A binder has a delicate chemical job on a surface where charged and greasy side chains lie intermingled. Covering the hydrophobic groups can stabilize a complex, but any polar group buried along the way loses its water and needs a new partner. That is the problem posed by this target, a KEOPS complex subunit from Archaea, and the binder facing it is a 125-residue nanobody.

The target sequence is: MPEYSAEIRIFFSSEEEAEIALKAVSLELGQEFERNSKSSAGVEGSSVLLKVVAENATALKASVNSYLKLIGLTYDILGGNSYG

The starting nanobody is: QVQLVESGGGSVQAGGSLRLSCAASGTISKLYIFGWFRQAPGKEREGVAALNDLGGRAYYADSVKGRFTVSLDNAKNTVYLQMNSLKPEDTALYYCAASRYGELNDDHLEVMEYWGQGTQVTVSA

Computed backbone of the complex, before any changes:
Amino acid sequence: MPEYSAEIRIFFSSEEEAEIALKAVSLELGQEFERNSKSSAGVEGSSVLLKVVAENATALKASVNSYLKLIGLTYDILGGNSYG
Amino acid sequence: QVQLVESGGGSVQAGGSLRLSCAASGTISKLYIFGWFRQAPGKEREGVAALNDLGGRAYYADSVKGRFTVSLDNAKNTVYLQMNSLKPEDTALYYCAASRYGELNDDHLEVMEYWGQGTQVTVSA
Repeated sequence: MPEYSAEIRIFFSSEEEAEIALKAVSLELGQEFERNSKSSAGVEGSSVLLKVVAENATALKASVNSYLKLIGLTYDILGGNSYG
Repeated sequence: QVQLVESGGGSVQAGGSLRLSCAASGTISKLYIFGWFRQAPGKEREGVAALNDLGGRAYYADSVKGRFTVSLDNAKNTVYLQMNSLKPEDTALYYCAASRYGELNDDHLEVMEYWGQGTQVTVSA
């Protein structure tokens, strides 16, 4: 049976920033869990690697969108000046 | 390159206590899940307790709730299992395990990446 999956790598300026960002995302995610998906994450170098497996495309999209939104907020908090 | 080093196993009478320790070394990557598993002779290995450092949540098997406590010293990358009110049925080989990947949206014990050699706990009647 087909499963829907995604792996998303988000690059940060340093390993420390990646660790801070991942911790913040896990705390902000809180109570809004997508019941039809399973997600895990870790830090590799200066990147956060997110892994999502979902029962259907709708659940995959919902999970990915939620994580990307939280990552965007984290960039703001870490002072998105790195683009500057 | 992560190595898990266990200590604290031994023999104790029913009702007694033991504290297991598991130190992680080879700190190339941050570990987000620490767990304790056990395997009694002739039985399948079962999860006993775990900490998910991403969510700050702990898991306990029903058979040990209220008696066992898992904790983490983040500064030392050392996880502990405090075992109180031990029973003969707690006799088993206890394994420490860990992973670089933490669950974001539940607390299931996943396939662990790193495993210790195991330490024997024997509880006599």

Every structure and every verdict on binding here comes from computation, with nothing measured. Residues are numbered sequentially along each chain, without an antibody numbering scheme. Each trial mutates the best design so far, called the parent. The first parent is the starting nanobody, which the modelling cannot place on the target with confidence.

Trial 1 changes G to D at position 55, in CDR2, and predicted affinity is similar to the parent's. The aspartate just grazes the target's L27. With no dependable pose for the glycine version, there is little to compare that contact with, and the mutation is not kept.

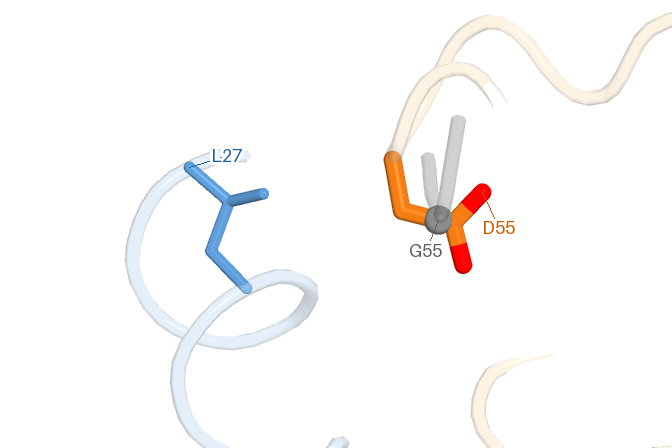
G to D at position 55 is shown near target L27, with the old side chain in gray, the new one in orange and target residues in blue. Throughout, dashed lines are the polar contacts of just the one model drawn; only those that persist from model to model count as bonds in the text.

Trial 2 combines D to N at position 53 and L to R at position 54, in CDR2, with G to P at position 102, in CDR3. As I read the prediction, this is a loss for binding. The mutations make CDR2 more positive and stiffen CDR3, but neither design has a trustworthy placement, so contacts cannot explain the drop.

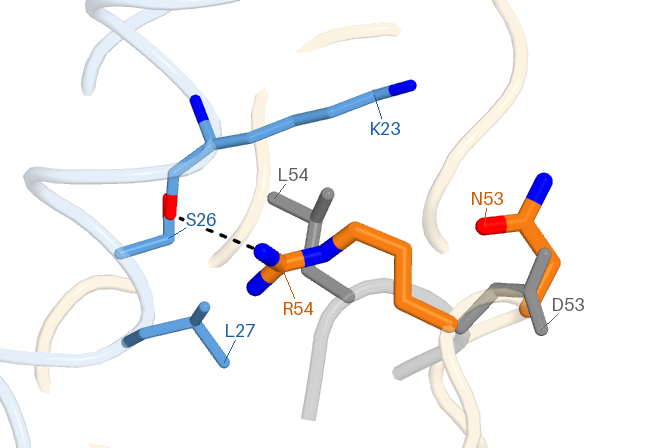
L to R at position 54 and D to N at position 53 appear with target K23, S26 and L27, the old binder laid onto the new pose.

Trial 3 makes I to S at position 28, in CDR1, L to Q at position 54 and L to Y at position 104, in CDR3. Modelled binding worsens. Three aliphatic side chains give way to more polar ones, but with the pose still uncertain, none can be singled out.

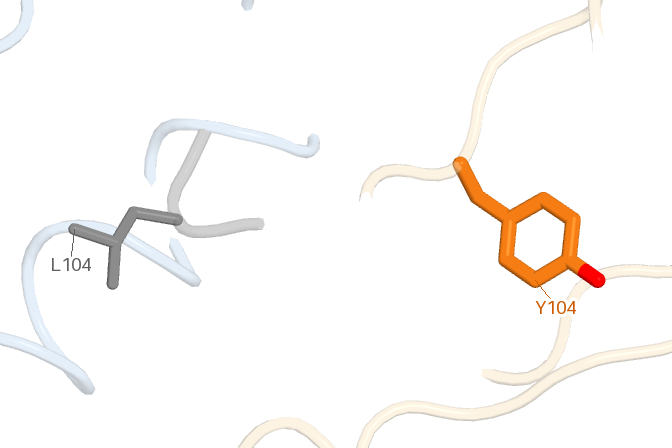
L to Y at position 104 is shown with the old binder laid onto the new pose and no target residue close enough to draw.

With trial 4, N to T at position 105 in CDR3, affinity is expected to stay put. One small polar side chain replaces another, and the nanobody still finds no convincing position on the target.

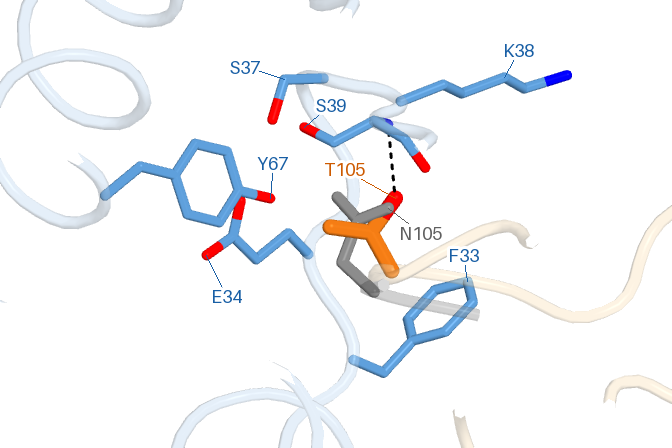
N to T at position 105 is drawn with target residues including F33, E34 and S37.

In trial 5, the sequence containing Y to R at position 32 in CDR1, Y to F at position 101 in CDR3 and N to S at position 105 is predicted to bind about as tightly as the parent. Both poses are unreliable, so this tie is no evidence that the tyrosines would be dispensable in a well-formed interface.

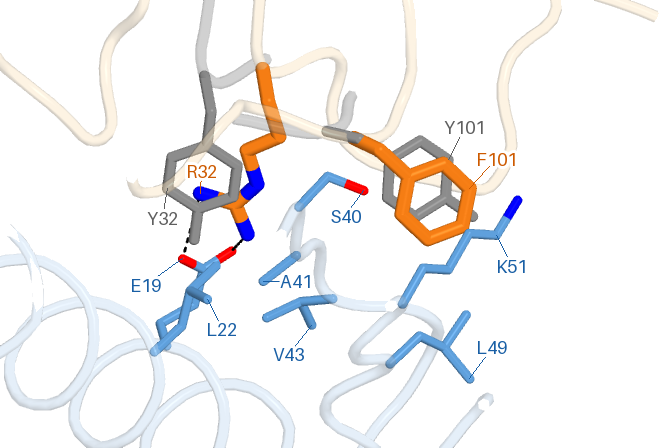
Y to F at position 101 and Y to R at position 32 appear with target residues including E19, L22, V43 and L49.

Trial 6 changes Y to V at position 101, and the computed interaction loses strength. A short, branched side chain replaces a broad ring, though there are no reliable contacts to show why that matters. The starting design remains the parent.

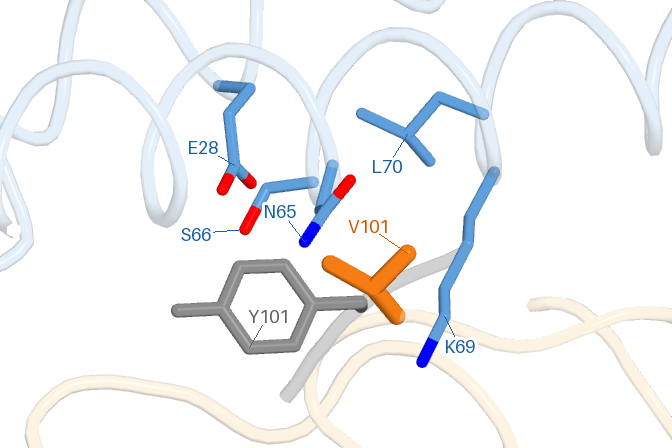
Y to V at position 101 appears with target E28, N65, S66, K69 and L70, the old binder laid onto the new pose.

Trial 7 makes three CDR3 mutations: G to I at position 102, N to K at position 105 and D to G at position 106. Predicted affinity is higher, and a credible pose emerges. The binder's I102 rests against the target's L22 and S26, on a helix, and A41, on a strand, where the two backbones also share a hydrogen bond. Binder K105 lies against target E34, while G106 only brushes target E32 and F33.

The chemistry is plausible. Isoleucine supplies hydrophobic bulk that glycine lacks, and adding a lysine while removing an aspartate should suit an acidic target loop. The trial cannot divide the credit, and all three mutations enter the new parent.

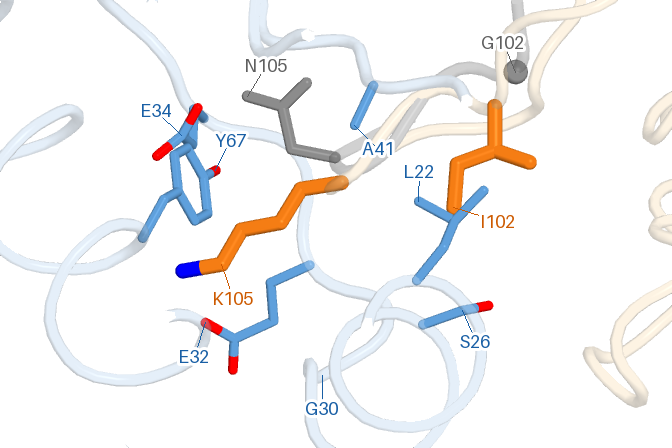
N to K at position 105 and G to I at position 102 are drawn with target residues including L22, S26, E34 and A41.

Trial 8 brings L to S at position 54, Y to Q at position 101 and G to R at position 106. By the prediction, binding loses out. In the parent, L54 leans on the target helix at L22, K23 and S26, while Y101 covers target A41 and G42 and hydrogen-bonds to E44. The variant has no reliable pose. Giving up either large side chain could be responsible, as could fitting an arginine in place of glycine.

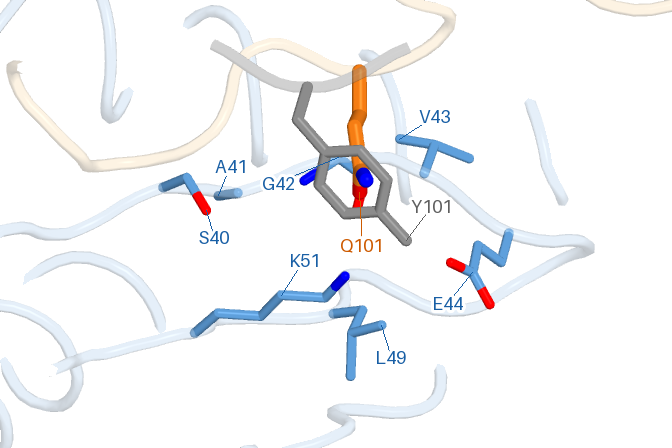
Y to Q at position 101 appears with target residues including A41, G42 and E44, the variant laid onto the earlier design's pose.

For trial 9, the mutations are Y to S at position 32, K to N at position 105 and D to I at position 107, and modelled binding weakens. The parent's Y32 hydrogen-bonds to target E19 and presses against L22 and V43, a double job that serine is probably too short for. Its K105 and CDR3 neighbor D107 touch target E34 and F33, respectively. The variant's placement becomes uncertain, and the blame cannot be apportioned.

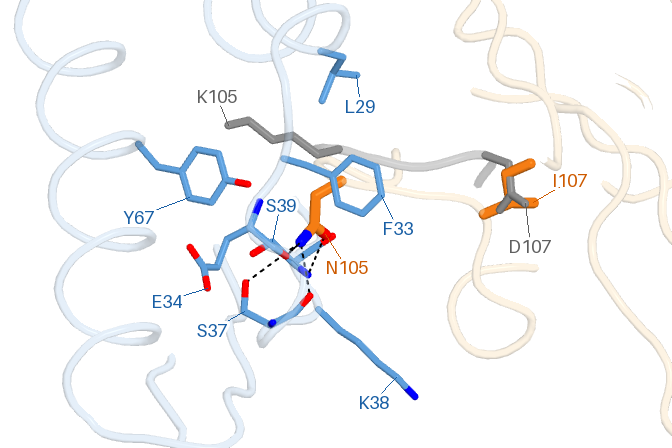
K to N at position 105 and D to I at position 107 are shown with target residues including F33 and E34.

With trial 10, Y to Q at position 101 alone, affinity is expected to decrease. This one mutation is enough to leave the pose in doubt. Glutamine can form hydrogen bonds, but it has no flat ring to lay across target A41 and G42, and it may not reach E44 as tyrosine does.

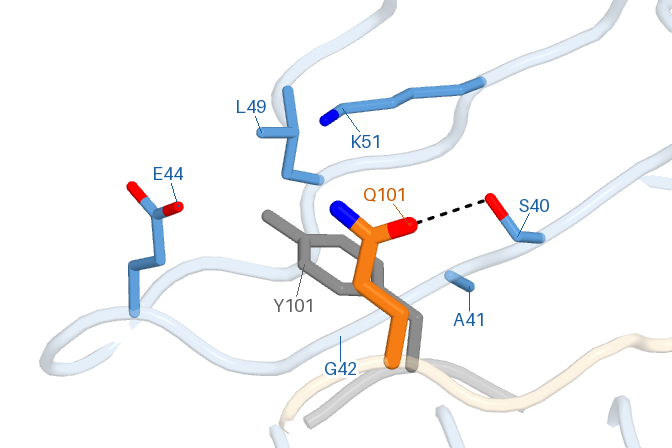
Y to Q at position 101 is drawn with target S40, A41, G42, E44, L49 and K51.

In trial 11, the sequence containing N to Q at position 52 in CDR2, Y to L at position 101 and G to A at position 106 is predicted to bind more loosely. No dependable pose remains. The parent's N52 makes only glancing contact with target S26, and G106 is similarly peripheral. That makes the loss of Y101's ring and hydroxyl the natural suspect, though the other mutations may contribute.

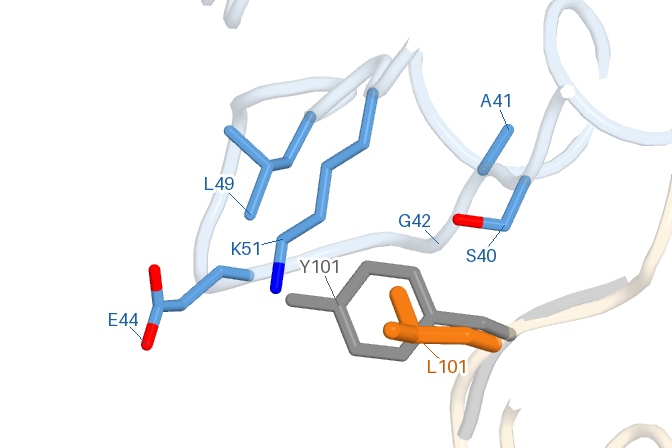
Y to L at position 101 appears with target residues including A41, G42, E44 and L49.

Trial 12 changes I to N at position 102, and the computed interaction loses strength. The parent's contacts with target L22, S26 and A41 give way to an uncertain placement. Asparagine could in principle make the same backbone hydrogen bond, so the likely problem is its polar amide in a largely nonpolar spot.

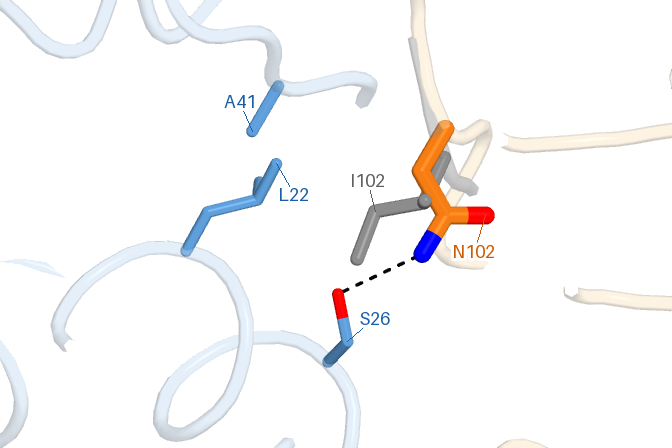
I to N at position 102 is shown with target L22, S26 and A41.

Trial 13 changes I to L at position 102, and predicted affinity is similar. Leucine keeps the contacts with target L22 and S26 and the backbone hydrogen bond to A41, while its packing shifts from A41 to L29. Taken with the asparagine result, this suggests that hydrophobic bulk matters more here than exact branching. The parent keeps isoleucine.

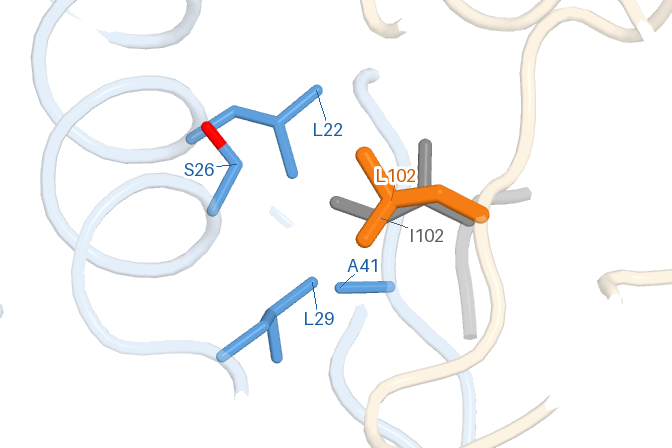
I to L at position 102 is shown with target L22, S26, L29 and A41.

Trial 14 is L to P at position 54, which I read as a predicted loss for binding. The leucine's seat on target L22, K23 and S26 is no longer supported by a reliable pose. Proline has less reach and constrains the backbone, and either could pull CDR2 off the helix.

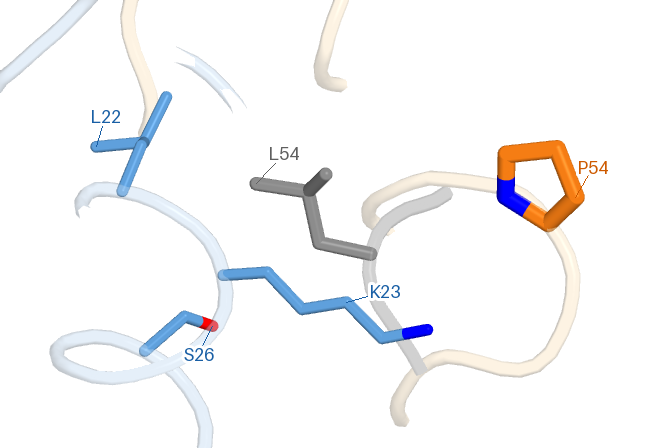
L to P at position 54 appears with target L22, K23 and S26, the variant laid onto the earlier design's pose.

Trial 15 concerns K to N at position 30, in CDR1, and modelled binding improves greatly. The lysine only skims target E19, whereas the asparagine hydrogen-bonds to target E15 and nestles against V43. Charge alone would argue for lysine beside two glutamates. The likely lesson is that a short, well-placed amide can do more than a long, flexible chain that hardly engages. N30 is carried into the new parent.

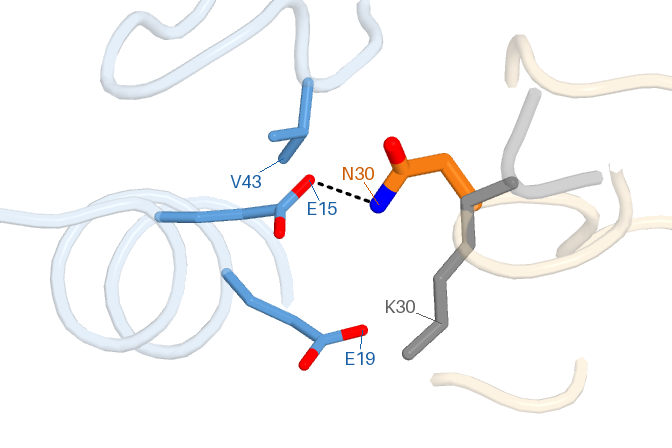
K to N at position 30 is drawn with target E15, E19 and V43.

With trial 16, L to V at position 54, affinity is expected to fall sharply. Valine is still hydrophobic, yet the pose becomes unreliable. As with proline, the shorter side chain probably cannot span target L22, K23 and S26. Unlike the leucine swap at position 102, this conservative-looking mutation sacrifices length.

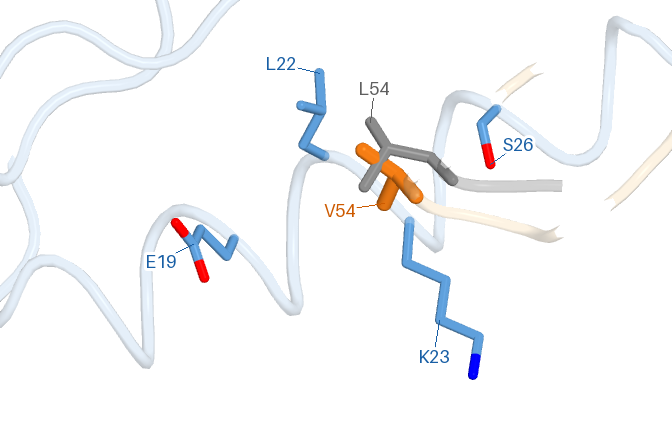
L to V at position 54 is drawn with target E19, L22, K23 and S26.

In trial 17, the sequence containing N to Y at position 30, Y to V at position 101 and L to V at position 104 is predicted to bind far more loosely. The parent's L104 sits among target L29, S39, S40 and Y67, with a backbone-to-backbone hydrogen bond to S39. Valine might underfill that space. But the variant also gives up N30, which bonds to target E15, and Y101, which covers the strand, so its uncertain pose has several possible causes.

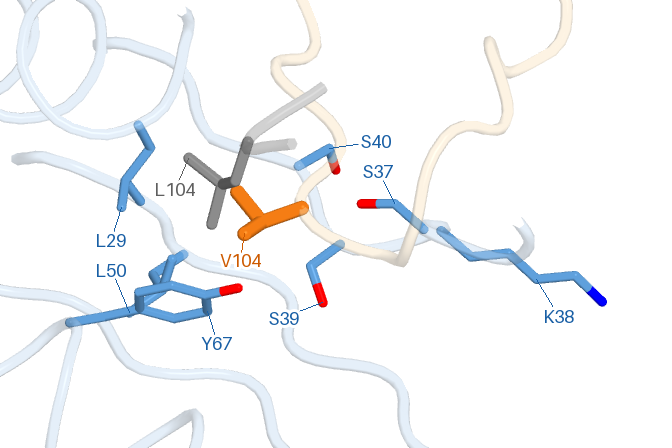
L to V at position 104 appears with target residues including L29, S39, S40 and Y67, the variant laid onto the earlier design's pose.

Trial 18 returns to G to D at position 55, and the computed interaction gains strength. Glycine offers only a backbone hydrogen bond to target S26. Aspartate also hydrogen-bonds to S26 and adds packing against L27. Elsewhere, binder R57 comes to rest on target G30, and K105 on F33. The same mutation made no real difference in trial 1, perhaps because it helps only once the rest of the interface holds CDR2 in place. D55 joins the parent.

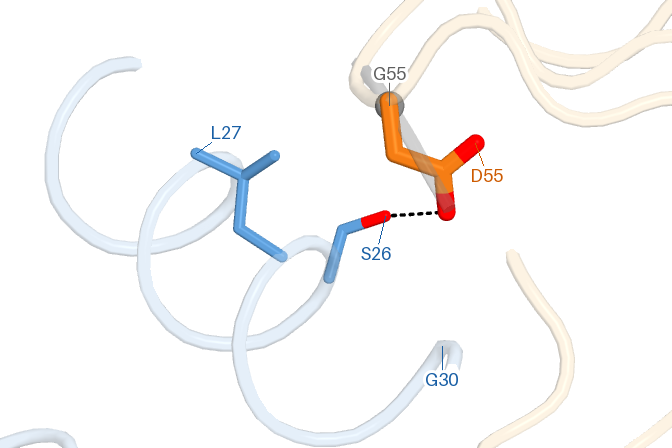
G to D at position 55 is shown with target S26, L27 and G30.

Trial 19 again changes Y to Q at position 101, and predicted affinity is much lower. The parent's tyrosine lies across target A41, G42, L49 and K51 and hydrogen-bonds to E44. Glutamine trades all this for a hydrogen bond to target S40. Other contacts go too: binder N30 leaves target V43, L104 loses a backbone hydrogen bond to S37, and K105 leaves L29. The ring seems to help seat the whole nanobody.

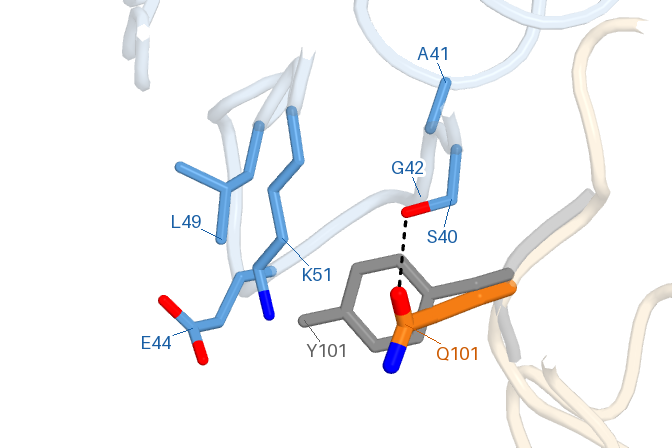
Y to Q at position 101 is shown with target S40, A41, G42, E44, L49 and K51.

The best design overall is the one from trial 18, with a confidently modelled interface and far better predicted binding than the start. It carries K to N at position 30, G to D at position 55, G to I at position 102, N to K at position 105 and D to G at position 106.

Its sequence is: QVQLVESGGGSVQAGGSLRLSCAASGTISNLYIFGWFRQAPGKEREGVAALNDLDGRAYYADSVKGRFTVSLDNAKNTVYLQMNSLKPEDTALYYCAASRYIELKGDHLEVMEYWGQGTQVTVSA

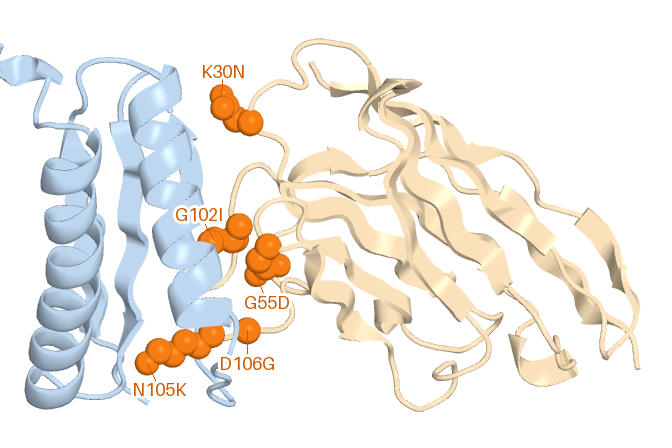
The whole final complex is shown with the target in pale blue, the binder in pale orange and the side chains that differ from the start as orange spheres.

The predictions favor a binder that grips the target's helix and neighboring strand together. In CDR3, that means tyrosine at position 101, covering the strand and reaching E44, and isoleucine or leucine at position 102, between helix and strand. The backbones of binder residues 102 and 104 pair with target A41 and S39. L104 packs against target L29 and Y67, and K105 forms salt bridges with target E32 and E34, although neither residue was tested alone in a settled interface.

Along the helix, the predictions favor leucine's reach at binder position 54 and aspartate at position 55, which joins N52 in hydrogen-bonding to target S26. In CDR1, they favor a compact asparagine at position 30, bonding to target E15 and E19, beside Y32, which also bonds to E19 and covers L22 and V43.

They disfavor shortening binder L54, putting a polar side chain such as asparagine at position 102, and replacing Y101 with a smaller, non-aromatic residue. They also caution against choosing by charge alone, since on this target a side chain seems to earn its place by fitting closely against its partners.